# Fitting a minibinder to the basic surface of ribosomal protein uS15

The binding site on bacterial small ribosomal subunit protein uS15 posed a problem of mixed chemistry. Its helices displayed nonpolar side chains among arginines and lysines, so a partner had to cover a hydrophobic surface while accommodating charges that are costly to remove from water.

Target sequence: MEKARKEQLIREYATHEGDTGSPEVQVALLTERINHLNEHLKEHKKDHHSRRGLLMMVGKRRGLLNYLKEHDIERYRSLIKRLGLRK

Starting sequence of the 67-residue minibinder: SKAELKAEIQRFKAENRPKLEALAESYRASGPPGDIEIAKLILKFAFTDDPALQDAQTLQIFKLVLQ

A model of the two together, with the target as the first chain:
Amino acid sequence: MEKARKEQLIREYATHEGDTGSPEVQVALLTERINHLNEHLKEHKKDHHSRRGLLMMVGKRRGLLNYLKEHDIERYRSLIKRLGLRK
Amino acid sequence: SKAELKAEIQRFKAENRPKLEALAESYRASGPPGDIEIAKLILKFAFTDDPALQDAQTLQIFKLVLQ
């Protein structure tokens, strides 16, 4: 992921000034990385290392989303809407 | 639509259940804790309606990894 793109996503999804690690930021970064790796796998179908990494990122994102849903349903709903994950 | 996506996911799961189970088993059998967590994830996708996995990106991922 390009440095400038990463910084843009951090600014867009930050929940407060200086936020680089909230569930919102982490999920946004994972979603972008997942998309990039998914496009890579379309062209490199036998790259099992990347496949494993992709599945690990999906699992990490699931955990963060479920954590957010359990602790702050309104933040969870806002994040899902902003990312378009269930649309 | 959201309903069309849900139906597509359910159809994919039904059509590919043995392949999803085999993929999960391959990760479980390899042994590292990270691969065991991947196996659990695959089975959660295949056998539950976990909202965190009910999206088009996740469906596309599983379509690719089963090829």
């Amino acid at each position: 992921m390009e440095k400038a793109r990463k910084e843009q996503l951090i600014r867009e999804y930050a929940t407060h000034e200086g936020d680089t690690g909230s569930p919102e930021v982490q999920v946004a970064l994972l979603t972008e990385r997942i998309n990039h790796l998914n496009e890579h796998l379309k062209e490199h179908k036998k790259d099992h290392h990347s496949r494993r990494g992709l599945l690990m990122m999906v699992g990490k994102r699931r955990g963060l989303l479920n954590y957010l849903k359990e602790h702050d349903i309104e933040r969870y709903r806002s994040l899902i809407k902003r990312l378009g994950l269930r649309k | 639509s959201k309903a069309e996506l849900k139906a597509e996911i359910q159809r994919f799961k039904a059509e590919n259940r043995p392949k999803l189970e085999a993929l999960a088993e391959s990760y479980r059998a390899s042994g590292p804790p990270g691969d065991i967590e991947i196996a659990k994830l695959i089975l959660k996708f295949a056998f539950t309606d976990d909202p965190a996995l009910q999206d088009a990106q996740t469906l596309q991922i599983f379509k690719l990894v089963l090829q």

All structures and binding changes described here were computed, not measured. Each candidate was compared with the parent sequence, meaning the best design up to that point.

## 1. Y27E

In the binder's first helix, Y27 lay against target R52 and L55. The predicted outcome for Y27E was a loss of affinity, and the starting sequence was kept. The binder adopted a different pose, with E27 touching target V58 and forming a salt bridge to target R61. The aromatic ring may have helped to hold the original arrangement.

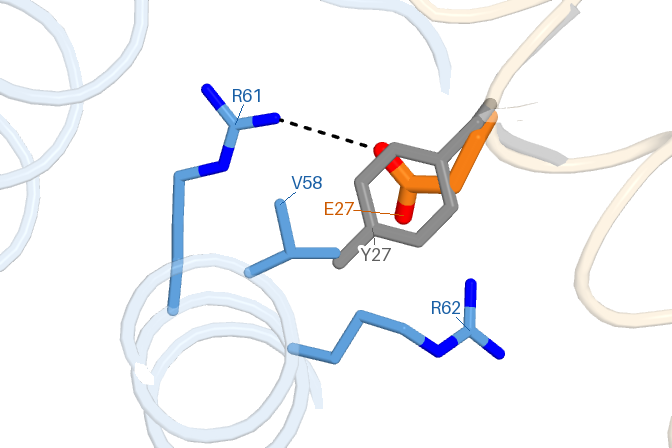
Y27E near target V58, R61 and R62, with the old binder laid onto the new pose, the old side chain gray, the new one orange and target residues blue. Only one of the repeated predictions is pictured each time, with dashes for its possible hydrogen bonds; the text counts only contacts that most of the models share.

## 2. K44Y

Binder K44, in the second helix, rested on target R62, bringing like charges together. There was reason to expect that K44Y made binding much stronger, and this candidate became the parent sequence. Y44 still touched R62, while binder L41 gained contact with target L55, and binder L64 with target L41. In this background, relief of charge repulsion may have let the helices settle more closely.

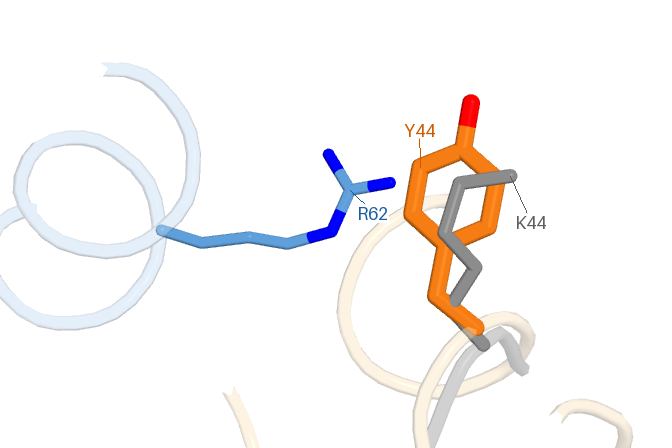
K44Y beside target R62.

## 3. L41V

Binder L41, also in the second helix, covered target L55, V58 and G59. Shortening it through L41V likely left complex formation about the same, and the substitution was not adopted. Valine reached only G59, suggesting that leucine's additional contacts contributed little net benefit.

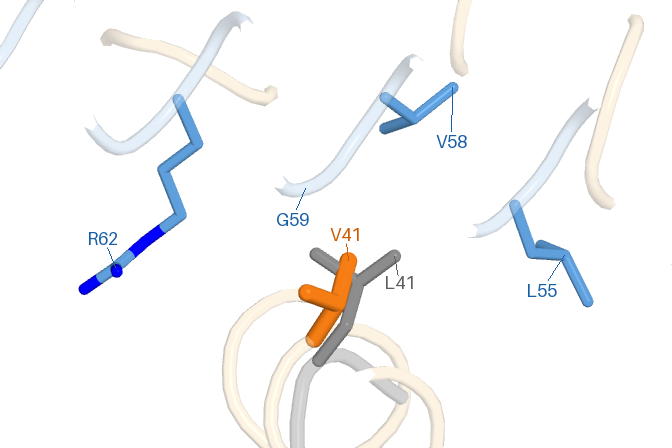
L41V with target L55, V58, G59 and R62.

## 4. K2E and L41M

K2E replaced a first-helix lysine that grazed target R86, and L41M replaced the leucine over target L55, V58 and G59. Against the target, this candidate was predicted to perform better than the parent sequence, and both substitutions were carried forward. E2 lay against R86, and M41 kept leucine's partners. A more suitable charge near arginine or methionine's flexibility could have helped, but neither was tested alone.

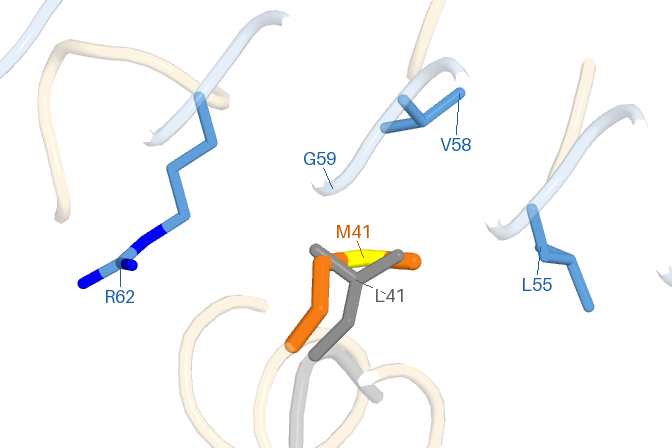
L41M with target L55, V58, G59 and R62.

## 5. I38L and L53V

Binder I38, in the second helix, touched target L55 and M56, while L53, in the following loop, touched target R62. All told, the candidate with I38L and L53V was predicted to bind far more weakly and was set aside.

Both positions kept their partners, and L38 added target R52. However, binder M41 lost target G59, and binder D50 exchanged its packing and salt bridge with R62 for a hydrogen bond to target N66. Altered side-chain shape may have disturbed these neighbors, although the responsible substitution could not be singled out.

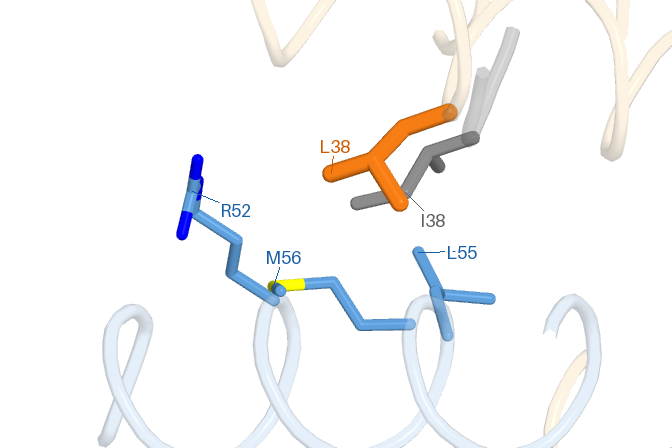
I38L with target R52, L55 and M56.

## 6. Q57V

In the binder's third helix, Q57 touched target I34 and formed hydrogen bonds to target R61 and the backbone of target T31. For Q57V, the prediction was a large loss of affinity, so glutamine stayed. The binder moved to another pose, where V57 only brushed target R52 and M56. A valine side chain cannot form hydrogen bonds, so the amide had probably helped to position the helix.

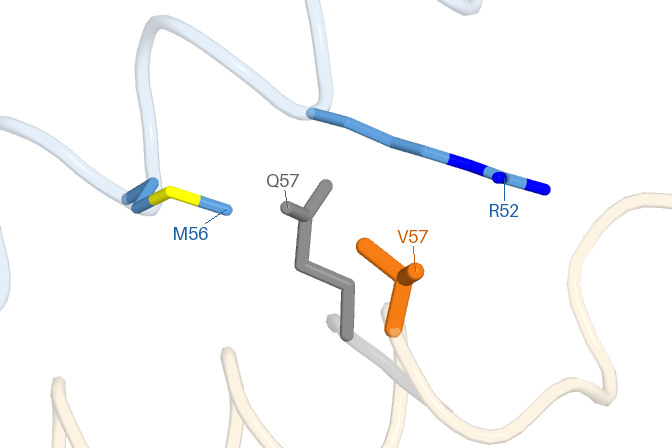
Q57V near target R52 and M56, with the old binder laid onto the new pose.

## 7. L53D

Binder L53 offered a nonpolar surface to target R62. There was reason to expect that L53D made binding weaker, and it was not retained. D53 formed a salt bridge with R62, and binder M41 and D50 gained hydrogen bonds. Yet packing was lost between binder Y27 and target R52, binder M41 and target V58, and binder D50 and target R62. The new polar interactions apparently failed to repay those losses.

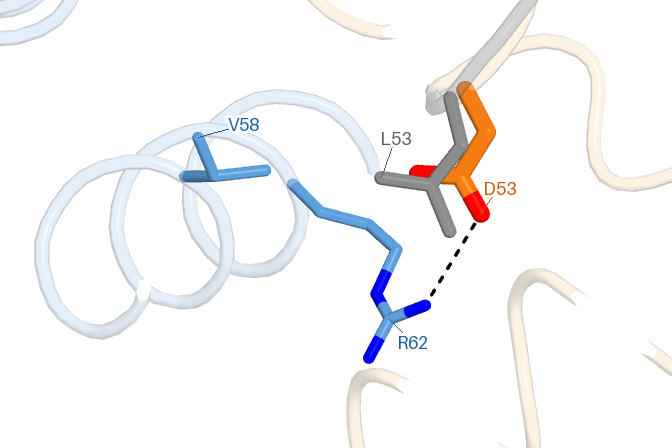
L53D with target V58 and R62.

## 8. D50N and Q67Y

Two binder loop residues changed: D50, which lay against target R62 in a salt bridge, and Q67, which hydrogen-bonded to target K45. Together, D50N and Q67Y likely disfavored complex formation strongly, and neither was kept. N50 made only glancing contact with target N66, and Y67 found no steady partner. The loss of either polar interaction, or both, could have been responsible.

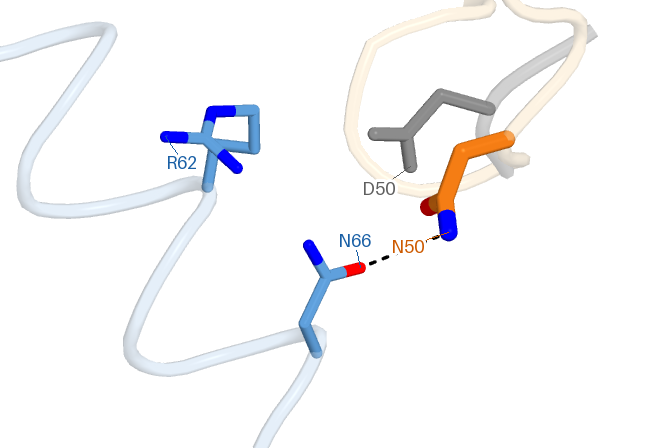
D50N with target R62 and N66.

## 9. I61A

Binder I61, in the third helix, contacted target I34 and L54. The I61A candidate was predicted to perform better than the parent sequence and took its place. Alanine retained only L54, but its neighbors gained contacts: binder Q57 made a backbone hydrogen bond with target N38, binder Q60 touched the same asparagine, and binder T58 met target V58. Removing bulk probably let this helix seat more fully.

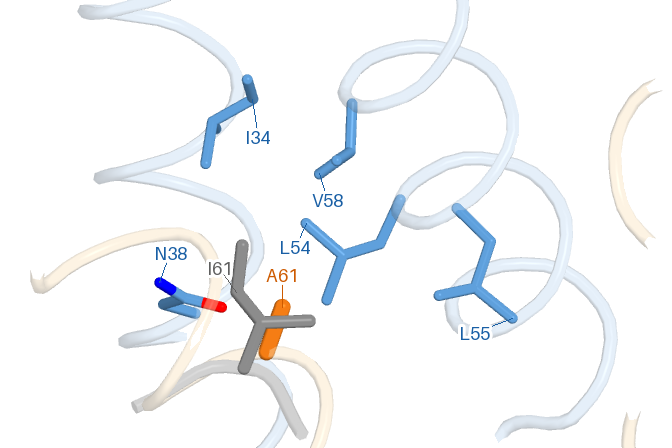
I61A with target I34, N38, L54, L55 and V58.

## 10. I38S and A61F

Binder I38 lay on target L55 and M56, and binder A61 on target L54. All told, the candidate with I38S and A61F was expected to bind more weakly, leaving the parent sequence in place. S38 kept only L55, whereas F61 reached target L41, R51, L54 and L55. Among other shifts, binder M41 left target L55 and V58 and met target R62. Crowding by the ring, the loss of isoleucine's nonpolar surface, or both may have been costly.

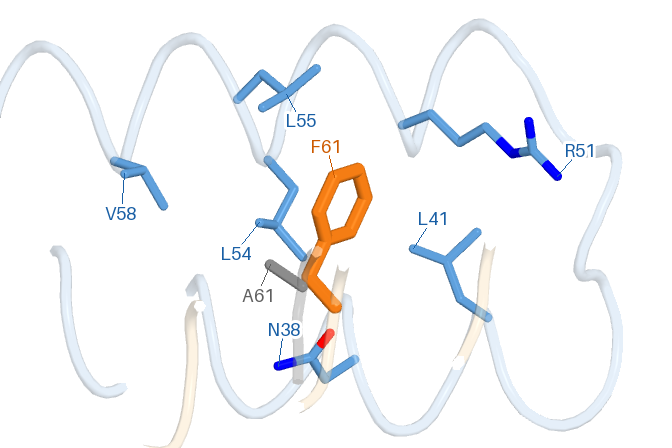
A61F with target N38, L41, R51, L54, L55 and V58.

## 11. Y27E and Q57W

Binder Y27 touched target R52 and L55, while binder Q57 engaged target T31, I34, N38 and R61. The predicted outcome for Y27E with Q57W was a large loss of affinity, and the pair was discarded. In a changed pose, E27 formed a salt bridge with target R86, and W57 lay against target H49 and R52. Single substitutions at each position had also displaced the binder, so both may have contributed.

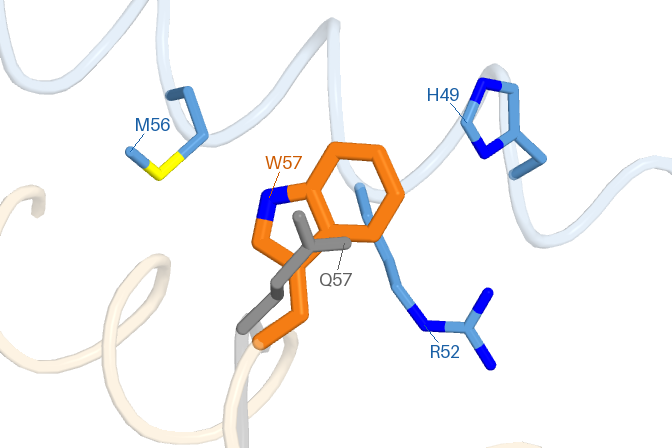
Q57W near target H49, R52 and M56, with the old binder laid onto the new pose.

## 12. Q60E

Binder Q60, in the third helix, rested against target N38. There was reason to expect that Q60E made binding neither much stronger nor much weaker, so the parent sequence stood. E60 kept that contact and formed a salt bridge with target K42, but also approached target E39. Attraction and repulsion may have roughly cancelled.

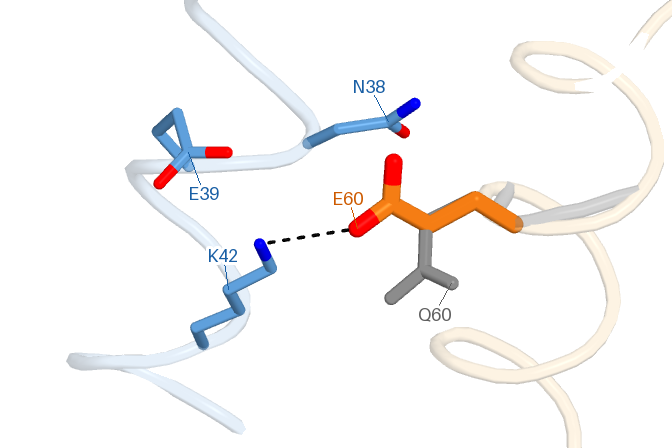
Q60E with target N38, E39 and K42.

## 13. P51Y and A61Y

Binder loop residue P51 made a backbone hydrogen bond with target R86, and binder A61 touched target L54. P51Y with A61Y likely disfavored complex formation, and neither was carried forward.

Y51 preserved the hydrogen bond and added target K69 and Y76. Y61 contacted target L41, R51, L54 and L55 and hydrogen-bonded to the R51 backbone. Meanwhile, binder Y27 and M41 lost target L55, and M41 also lost target V58. As with phenylalanine, a ring at position 61 may have displaced existing packing, though its effect was not isolated.

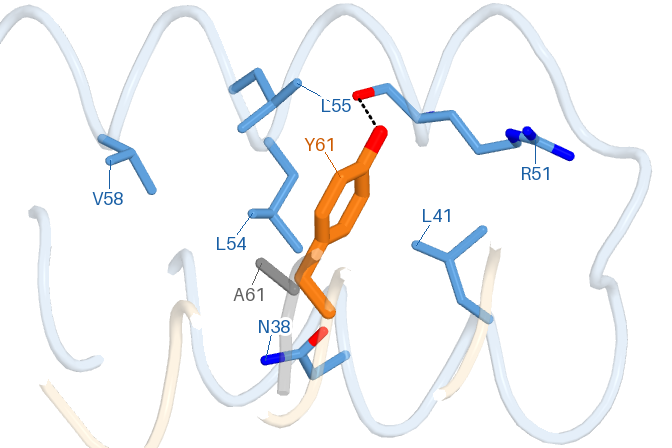
A61Y with target N38, L41, R51, L54, L55 and V58.

## 14. L5S and Y44I

Binder L5, in the first helix, touched target R86, and binder Y44 touched target R62. The candidate with L5S and Y44I was predicted to perform on par with the parent sequence, which was retained. I44 still met R62, but S5 had no stable target contact, and binder E2 and Q54 lost their interactions with R86. Unless the substitutions offset each other, neither those contacts nor the ring at position 44 seemed essential.

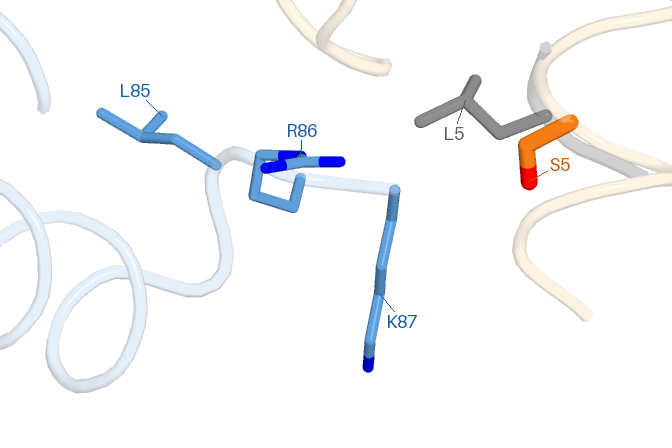
L5S with target L85, R86 and K87.

## 15. Y44K and Q60E

Y44K restored lysine where the binder's tyrosine had touched target R62, and Q60E replaced the glutamine against target N38. All told, this candidate was expected to bind about as well as the parent sequence and was not adopted. K44 again placed a positive charge near R62, while E60 paired with target K42 close to target E39.

These contacts did not explain why lysine was now tolerated when its removal had mattered so much. The intervening substitutions, or Q60E itself, may have reduced the importance of position 44.

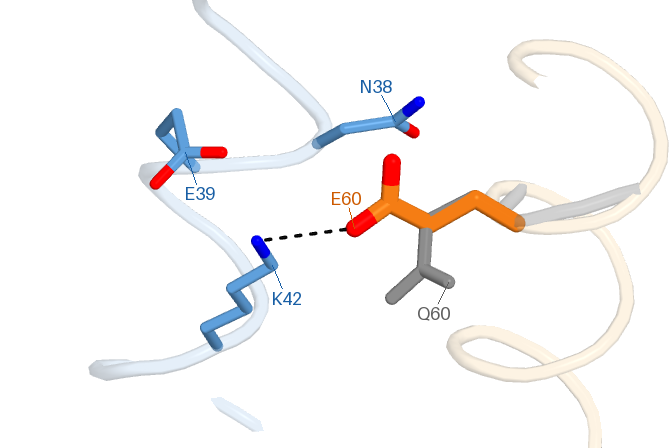
Q60E beside target N38, E39 and K42.

## 16. Q54E

Binder loop residue Q54 made a backbone hydrogen bond with target R86. For Q54E, the prediction was essentially unchanged affinity, and glutamine remained. E54 preserved the bond without adding a salt bridge, consistent with an interaction that depended little on the side chain.

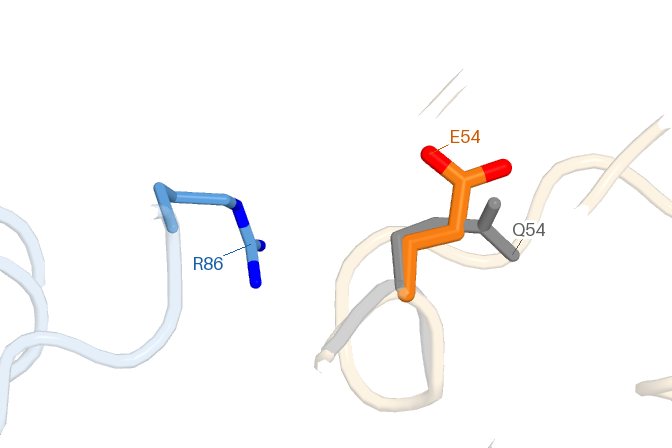
Q54E beside target R86.

## 17. Y44D

Binder Y44 presented an uncharged side chain to target R62. There was reason to expect that Y44D left binding about as strong as before, so tyrosine was kept. D44 touched R62 and formed a salt bridge with it, and binder D50 gained a hydrogen bond to target N66. The cost of drawing a carboxylate out of water may have balanced these gains.

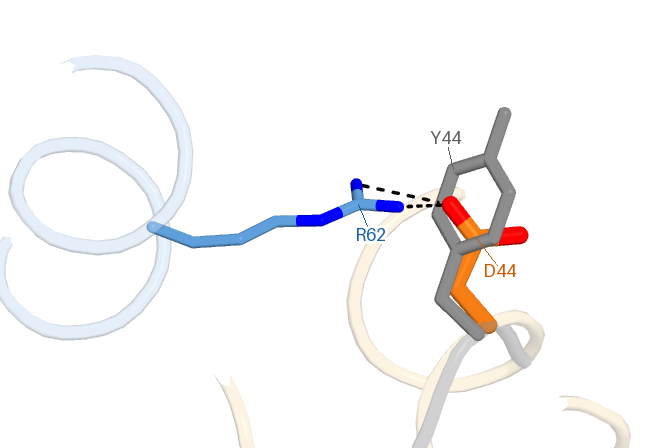
Y44D beside target R62.

## The resulting design and the target's preferences

The best design overall was candidate 9, which carried K2E, L41M, K44Y and I61A. Its interface was modelled with confidence, and its predicted binding was far better than that of the starting design.

Final sequence: SEAELKAEIQRFKAENRPKLEALAESYRASGPPGDIEIAKMILYFAFTDDPALQDAQTLQAFKLVLQ

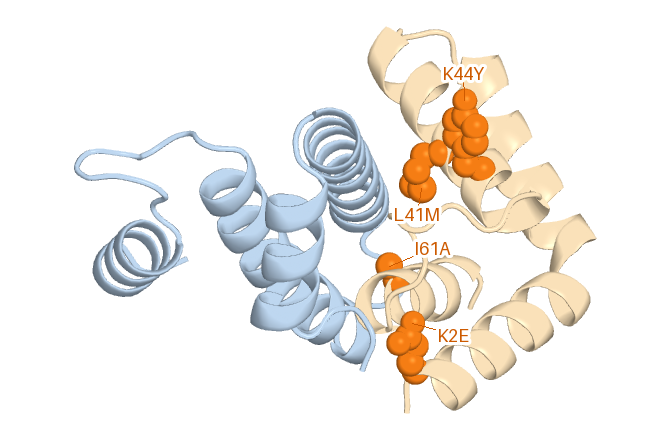
The whole final complex, with the target pale blue, the binder pale orange and side chains that differ from the start as orange spheres.

The predictions favored a nonpolar center, with binder Y27, I38, M41 and F62 gathered around target L55 and its neighbors. Beside it, they favored a small residue at binder position 61: alanine surpassed isoleucine, and both candidates with aromatic rings there fared worse, although each carried another substitution.

Around that center, the favored designs kept the amide of binder Q57 hydrogen-bonded to target T31 and R61. They also held acidic D50 and nonpolar L53 of the binder against target R62. Binder position 44 gained greatly from exchanging lysine for tyrosine in the starting background but later accepted varied side chains, and positions 54 and 60 tolerated glutamate without benefit.

The predictions argued against placing an acid at binder position 27 or 53, replacing Q57 with a hydrophobic residue, or adding bulk at position 61. Despite the target's many positive charges, no single substitution that created a salt bridge improved predicted binding. The favored binder covered the nonpolar patch without crowding it and preserved the polar contacts that appeared to hold it in place.